Mutating a minibinder against a Saprospira ABC transporter ATPase

The target was an ABC transporter ATPase from Saprospira.

Target sequence: MANFDAFSPNSRLWIYQGQRPFTAEEQAEWNPKLQAFASSWLSHQRQLKAWGGILQDYFVVLMVDEEQADASGCSIDKSVAFIKEMSQATGQDLFERMFFLYRNEEGQIEGLPSTDFAAAFAEGKIKADSPVFNNLVQTKAELESKWEIPLEESWHKNFV

Starting binder: QEEEEDSEEDQEEARELLARVFQILFRRGNIEEAEKVIRYFAESDESAKEKIKELEKILKELEQ

All structures and binding outcomes here were computed, and none was checked by experiment.

Step 1 made the binder mutation E35K, which was predicted to bind far worse than the starting baseline. E35, in helix 2, had rested against target L136, whereas the lysine variant could not be placed reliably. A positive charge near target R97 may have been unfavorable. E35 stayed.

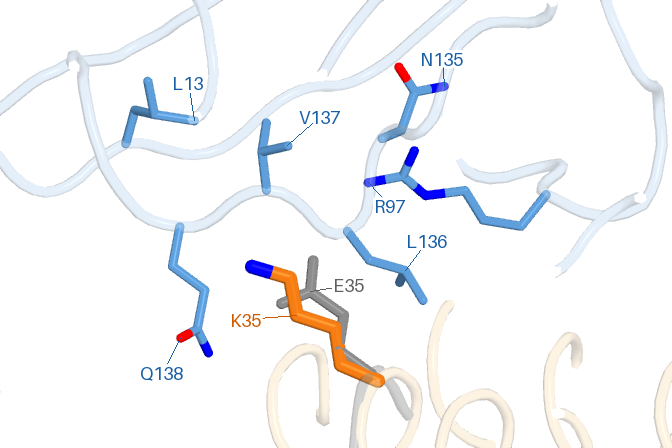
E35K near target R97, L136 and Q138, with the old side chain gray, the new one orange and target residues blue. In every panel, a dashed line is a polar contact in that particular model; a bond that most other predictions lack is treated as absent in the text.

Step 2 tried F26G in helix 1. Predicted binding worsened, and the mutation was dropped. The ring had lain against target Y16, F95 and R97, and without it the binding mode was uncertain. Glycine probably cost both nonpolar surface and helix stability.

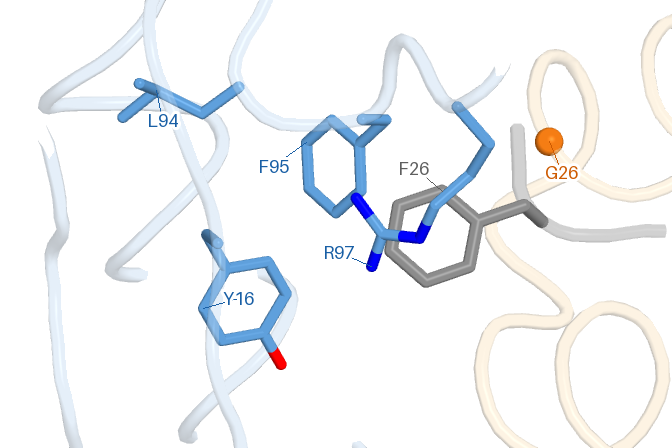
F26G with target Y16, L94, F95 and R97.

Step 3, Q23D in helix 1, was predicted to bind far worse and was discarded. Q23 had hydrogen-bonded to target E96 and the backbone of R97 while touching M98. The variant had no dependable pose, perhaps because aspartate is shorter, lacks a side-chain hydrogen-bond donor and would repel E96.

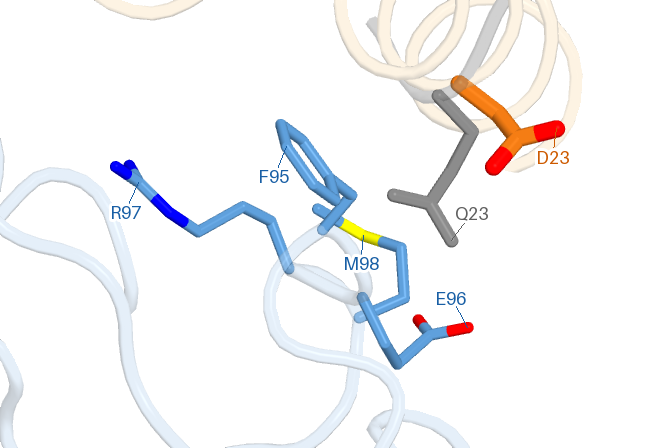
Q23D laid onto the earlier pose, with target F95, E96, R97 and M98.

In step 4, A42S in helix 2 gave better predicted binding and became the baseline. Alanine had only grazed target W155 and N158, while serine formed a hydrogen bond to N158. The hydroxyl apparently supplied a polar partner with little added bulk.

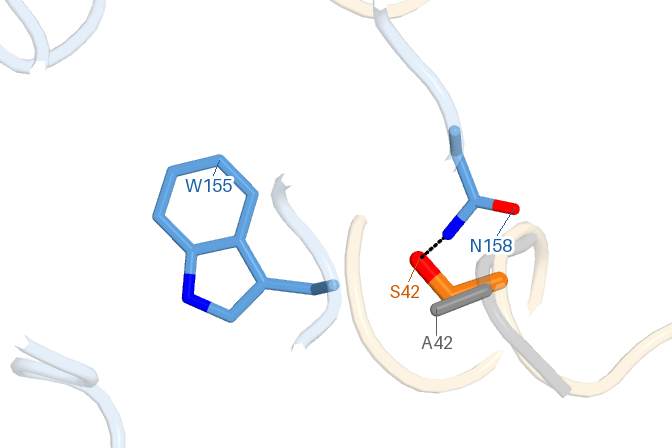
A42S beside target W155 and N158.

Step 5 introduced E35D, which was predicted to bind worse, so glutamate remained. Aspartate kept the contact with target L136 and added a hydrogen bond to Q138, and binder I31 gained a contact with target W14. These gains did not explain the decline.

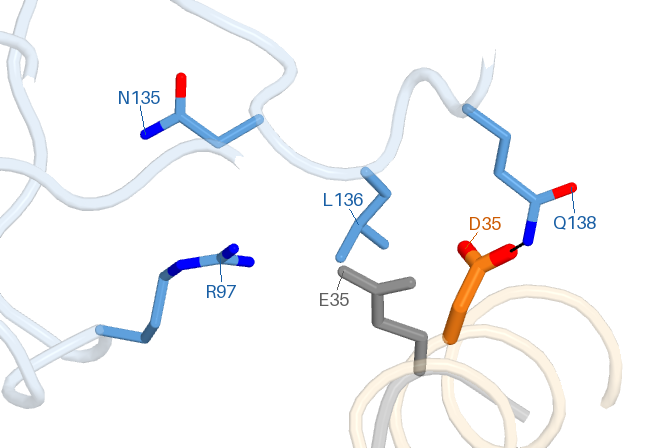
E35D with target R97, N135, L136 and Q138.

With R27N in helix 1, step 6 was predicted to bind better, and the baseline now carried A42S and R27N. Arginine had formed salt bridges with target D93 and E96 and touched F95. Asparagine instead hydrogen-bonded to target R97 and the F95 backbone, lying against both residues. The binder shifted, bringing its F26 against target N135 and L136 and its I31 against target Q138. Binder F22 left target R97, and binder Q23 lost its bond to target E96 and its contact with M98. The short amide may have allowed a seating that outweighed the lost salt bridges.

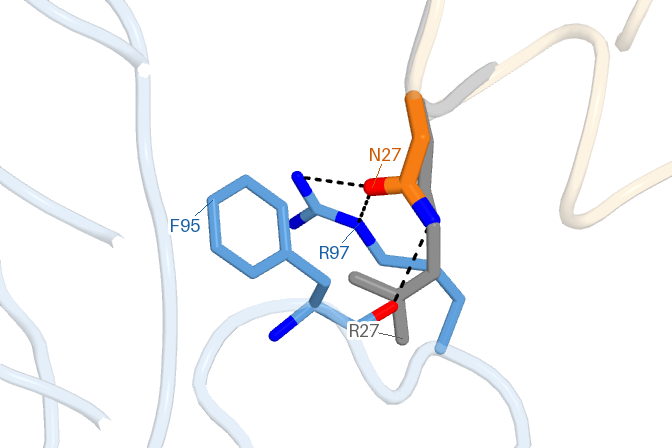
R27N with target F95 and R97, the old binder laid onto the new pose.

Step 7, Q1N, left predicted binding essentially unchanged and was not kept. Neither residue at the binder's N-terminal loop made a lasting target contact, which fit the outcome. Binder S42 lost its packing against target N158 at no evident cost.

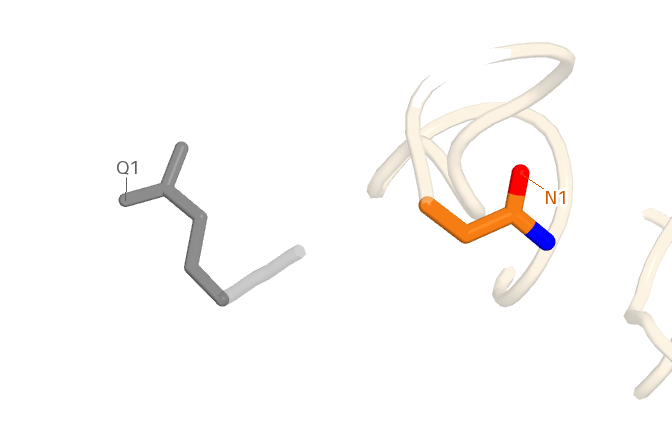
Q1N, the old binder laid onto the new pose, with no target residue close enough to draw.

Step 8 made F22L in helix 1. It was predicted to bind better and joined A42S and R27N in the baseline. Phenylalanine had touched target M98, L136 and W155, and leucine kept M98 and W155 while trading L136 for F159. Binder A19 also reached target F159, binder F26 reached target M98, and binder Q23 bonded to the target F95 backbone. Binder F26 lost target N135, and binder I38 lost target N158 and F159. The smaller hydrophobic side chain plausibly let helix 1 settle more snugly.

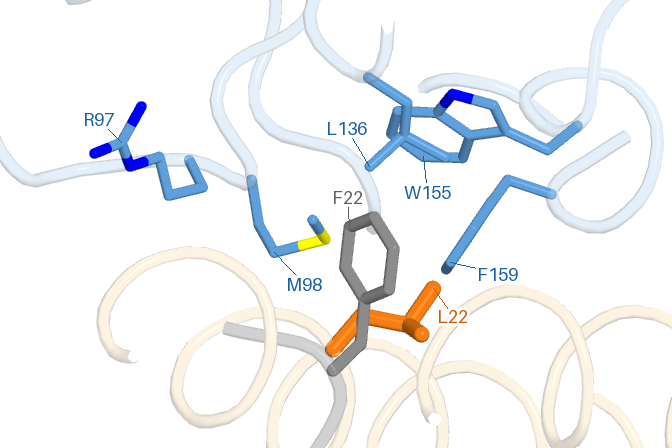
F22L among target R97, M98, L136, W155 and F159.

Step 9 placed E46L in a binder loop, and predicted binding was far worse. Neither side chain held a target contact. Binder R15 gained target A118 and binder S42 regained its bond to target N158, but binder A19 lost target M98 and F159, and binder Q23 lost its bond to the target F95 backbone. The harm was presumably indirect, and E46 was retained.

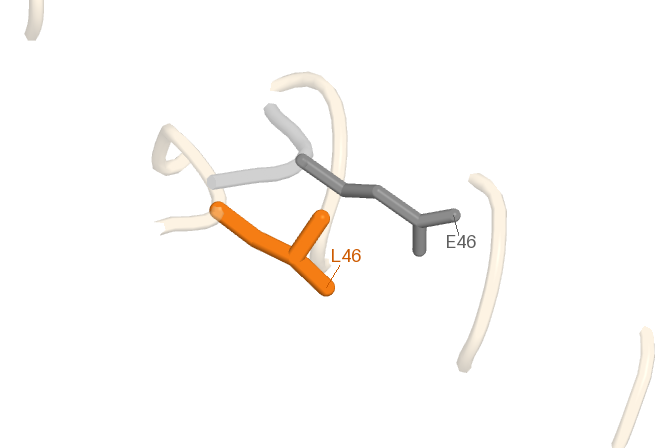
E46L, with no target residue close enough to draw.

Step 10 tried Q23D on the current baseline. It was again predicted to bind far worse and was set aside. Glutamine had bonded to the backbone of target F95 and R97 and leaned on E96 and R97, while aspartate yielded no trustworthy placement. The longer, neutral amide seemed important in both poses.

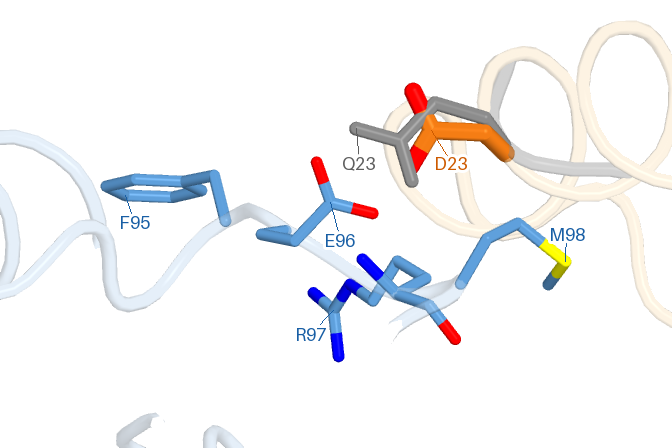
Q23D laid onto the earlier pose, beside target F95, E96, R97 and M98.

I31N, in helix 2, was step 11, and far worse predicted binding ruled it out. Isoleucine had touched target L136 and Q138, but asparagine reached only L136. The pose moved, separating binder L22 from target W155 and binder Q23 from target R97, and breaking the bond from binder N27 to the target F95 backbone. Nonpolar bulk here may have helped position both helices.

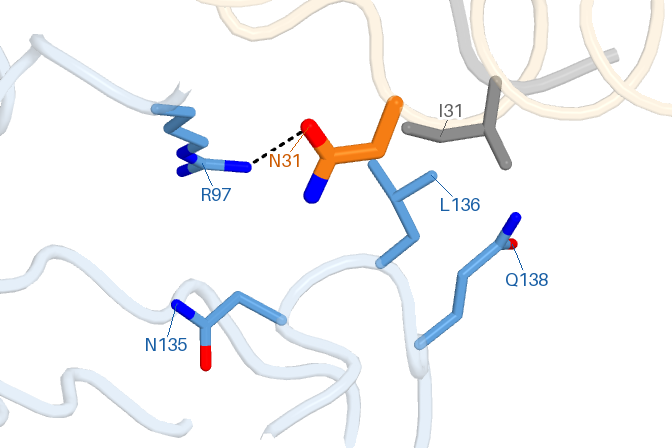
I31N with target R97, N135, L136 and Q138.

Step 12, N27D, was predicted to bind far worse, so N27 stayed. Its hydrogen bonds to target R97 and the F95 backbone gave way to an unresolved binding mode. Since the side chains are similar in size, the likely cause was the lost donor or the new charge near target D93 and E96.

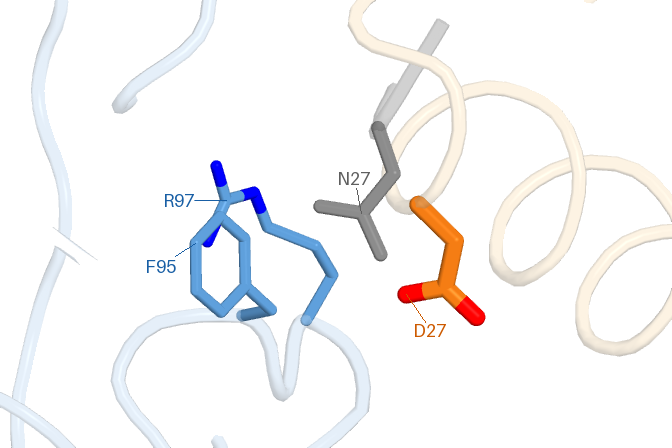
N27D beside target F95 and R97.

For step 13, A19D in helix 1, the prediction was far worse binding, and the baseline held. Alanine had sat against target M98 and F159, and the variant found no reliable position. Burying a carboxylate on that nonpolar surface was probably costly.

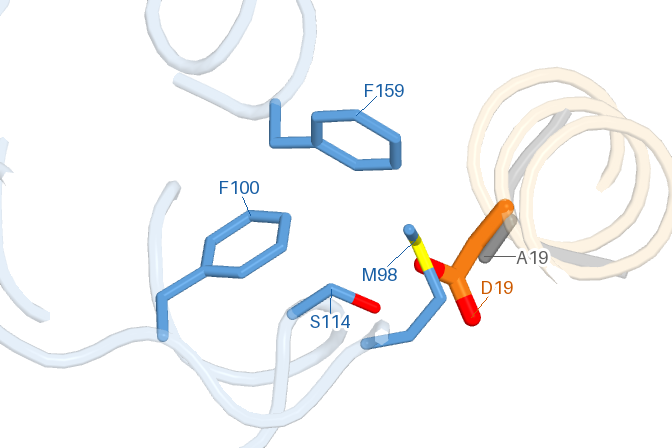
A19D laid onto the earlier pose, with target M98, F100, S114 and F159.

Step 14 tested E16M in helix 1, which was predicted to bind far worse and was rejected. Glutamate had only brushed target T115, and methionine made no persistent contact. The contacts did not account for so large a drop.

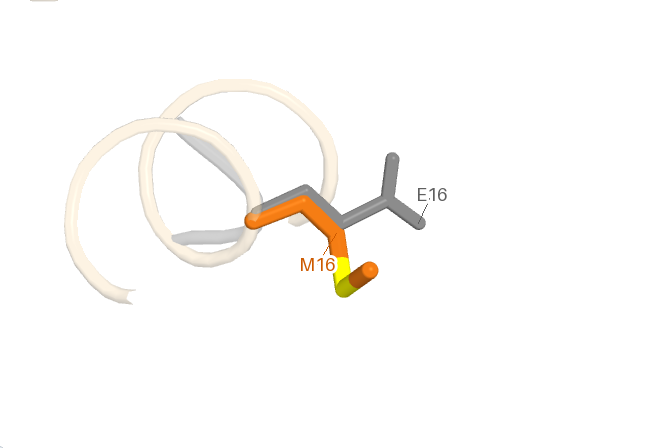
E16M, the old binder laid onto the new pose, with no target residue near enough to show.

In step 15, A19V made predicted binding far worse, and alanine was kept. Valine is nonpolar, like the target M98 and F159 that alanine had touched, yet no convincing pose emerged. Together with A19D, this suggested a space too tight for a larger side chain, although valine's weaker helix preference could also have contributed.

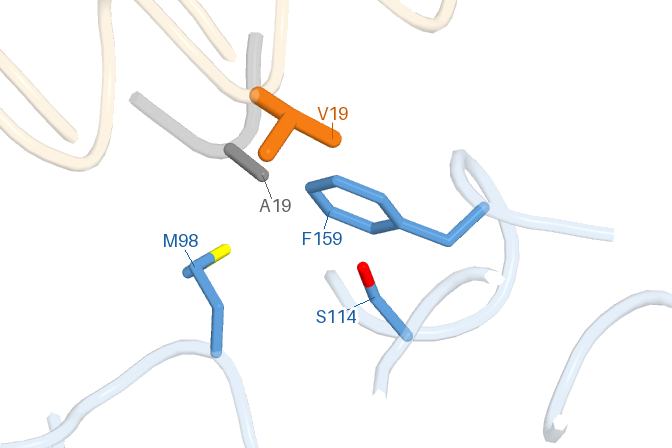
A19V with target M98, S114 and F159.

Step 16 put R15Y into helix 1. The variant was predicted to bind far worse and was not carried forward. Arginine had lain against target F159, while tyrosine left the placement uncertain. A rigid, neutral ring may have been a poor substitute for a flexible, charged chain.

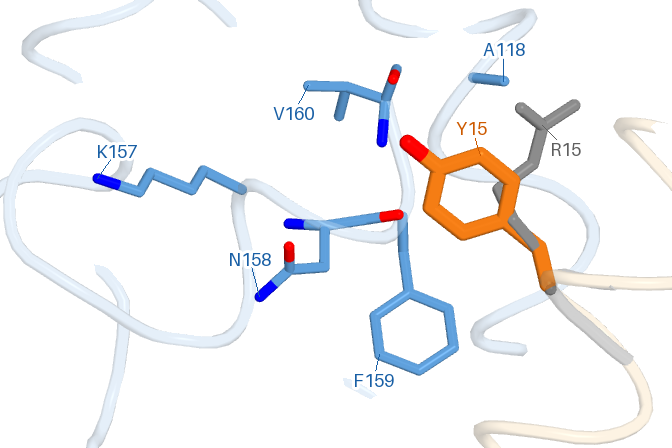
R15Y laid onto the earlier pose, with target A118, N158, F159 and V160.

F26L, in step 17, was predicted to bind far worse, leaving F26 in place. The ring had spanned target R97, M98, L136 and W155, and the leucine variant had no well-defined pose. With glycine also unfavorable, the site appeared to need the ring's size and flat face.

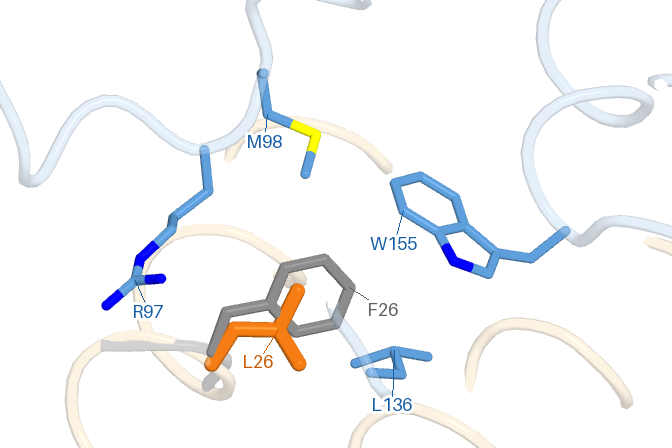
F26L laid onto the earlier pose, with target R97, M98, L136 and W155.

Step 18 made L22I, and predicted binding was far worse, so leucine stayed. It had touched target M98, W155 and F159, but isoleucine kept only M98. As the pose shifted, binder Q23 lost its bond to the target F95 backbone and binder F26 left target M98. The residues are isomers, so branching next to the backbone was the likely problem.

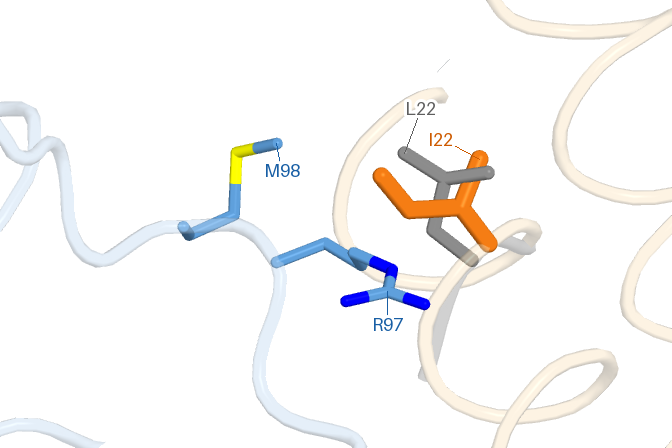
L22I with target R97 and M98, the old binder laid onto the new pose.

The best design combined F22L, R27N and A42S. It had a confidently modelled interface and was predicted to bind far better than the start.

Final binder: QEEEEDSEEDQEEARELLARVLQILFNRGNIEEAEKVIRYFSESDESAKEKIKELEKILKELEQ

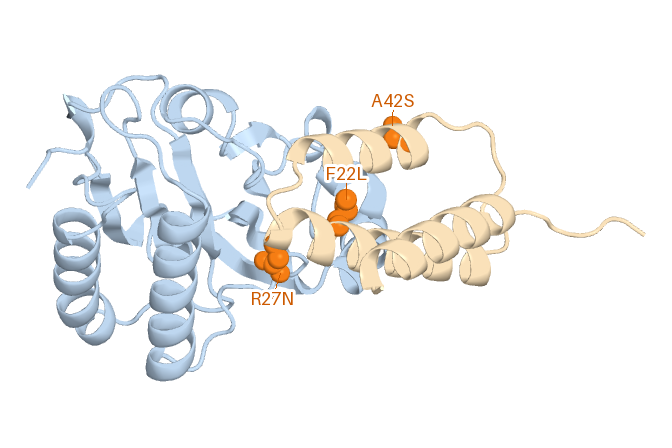
The final complex, with the target pale blue, the binder pale orange and side chains that differ from the start as orange spheres.

The predictions favored a binder whose helix 1 fitted closely over target M98, L136, W155 and F159. That meant a small alanine at binder position 19, leucine at 22 and an aromatic ring at 26, with binder R15 and the untested L18 against target F159. Along the target loop from F95 to R97, they favored neutral amides, binder Q23 and N27, able to bond to the backbone.

On binder helix 2, they favored nonpolar I31 against target L136 and Q138, glutamate at 35 and serine at 42, although the serine's bond to target N158 did not persist in the final model. Binder I38 and F41 touched target W155 and N158, respectively, but were never varied.

The predictions argued against aspartate at binder positions 19, 23 and 27, beta-branched side chains at 19 and 22, smaller residues at 26, tyrosine at 15 and asparagine at 31. They also disfavored the hydrophobic replacements tried at binder E16 and E46, even though those positions made little or no contact with the target.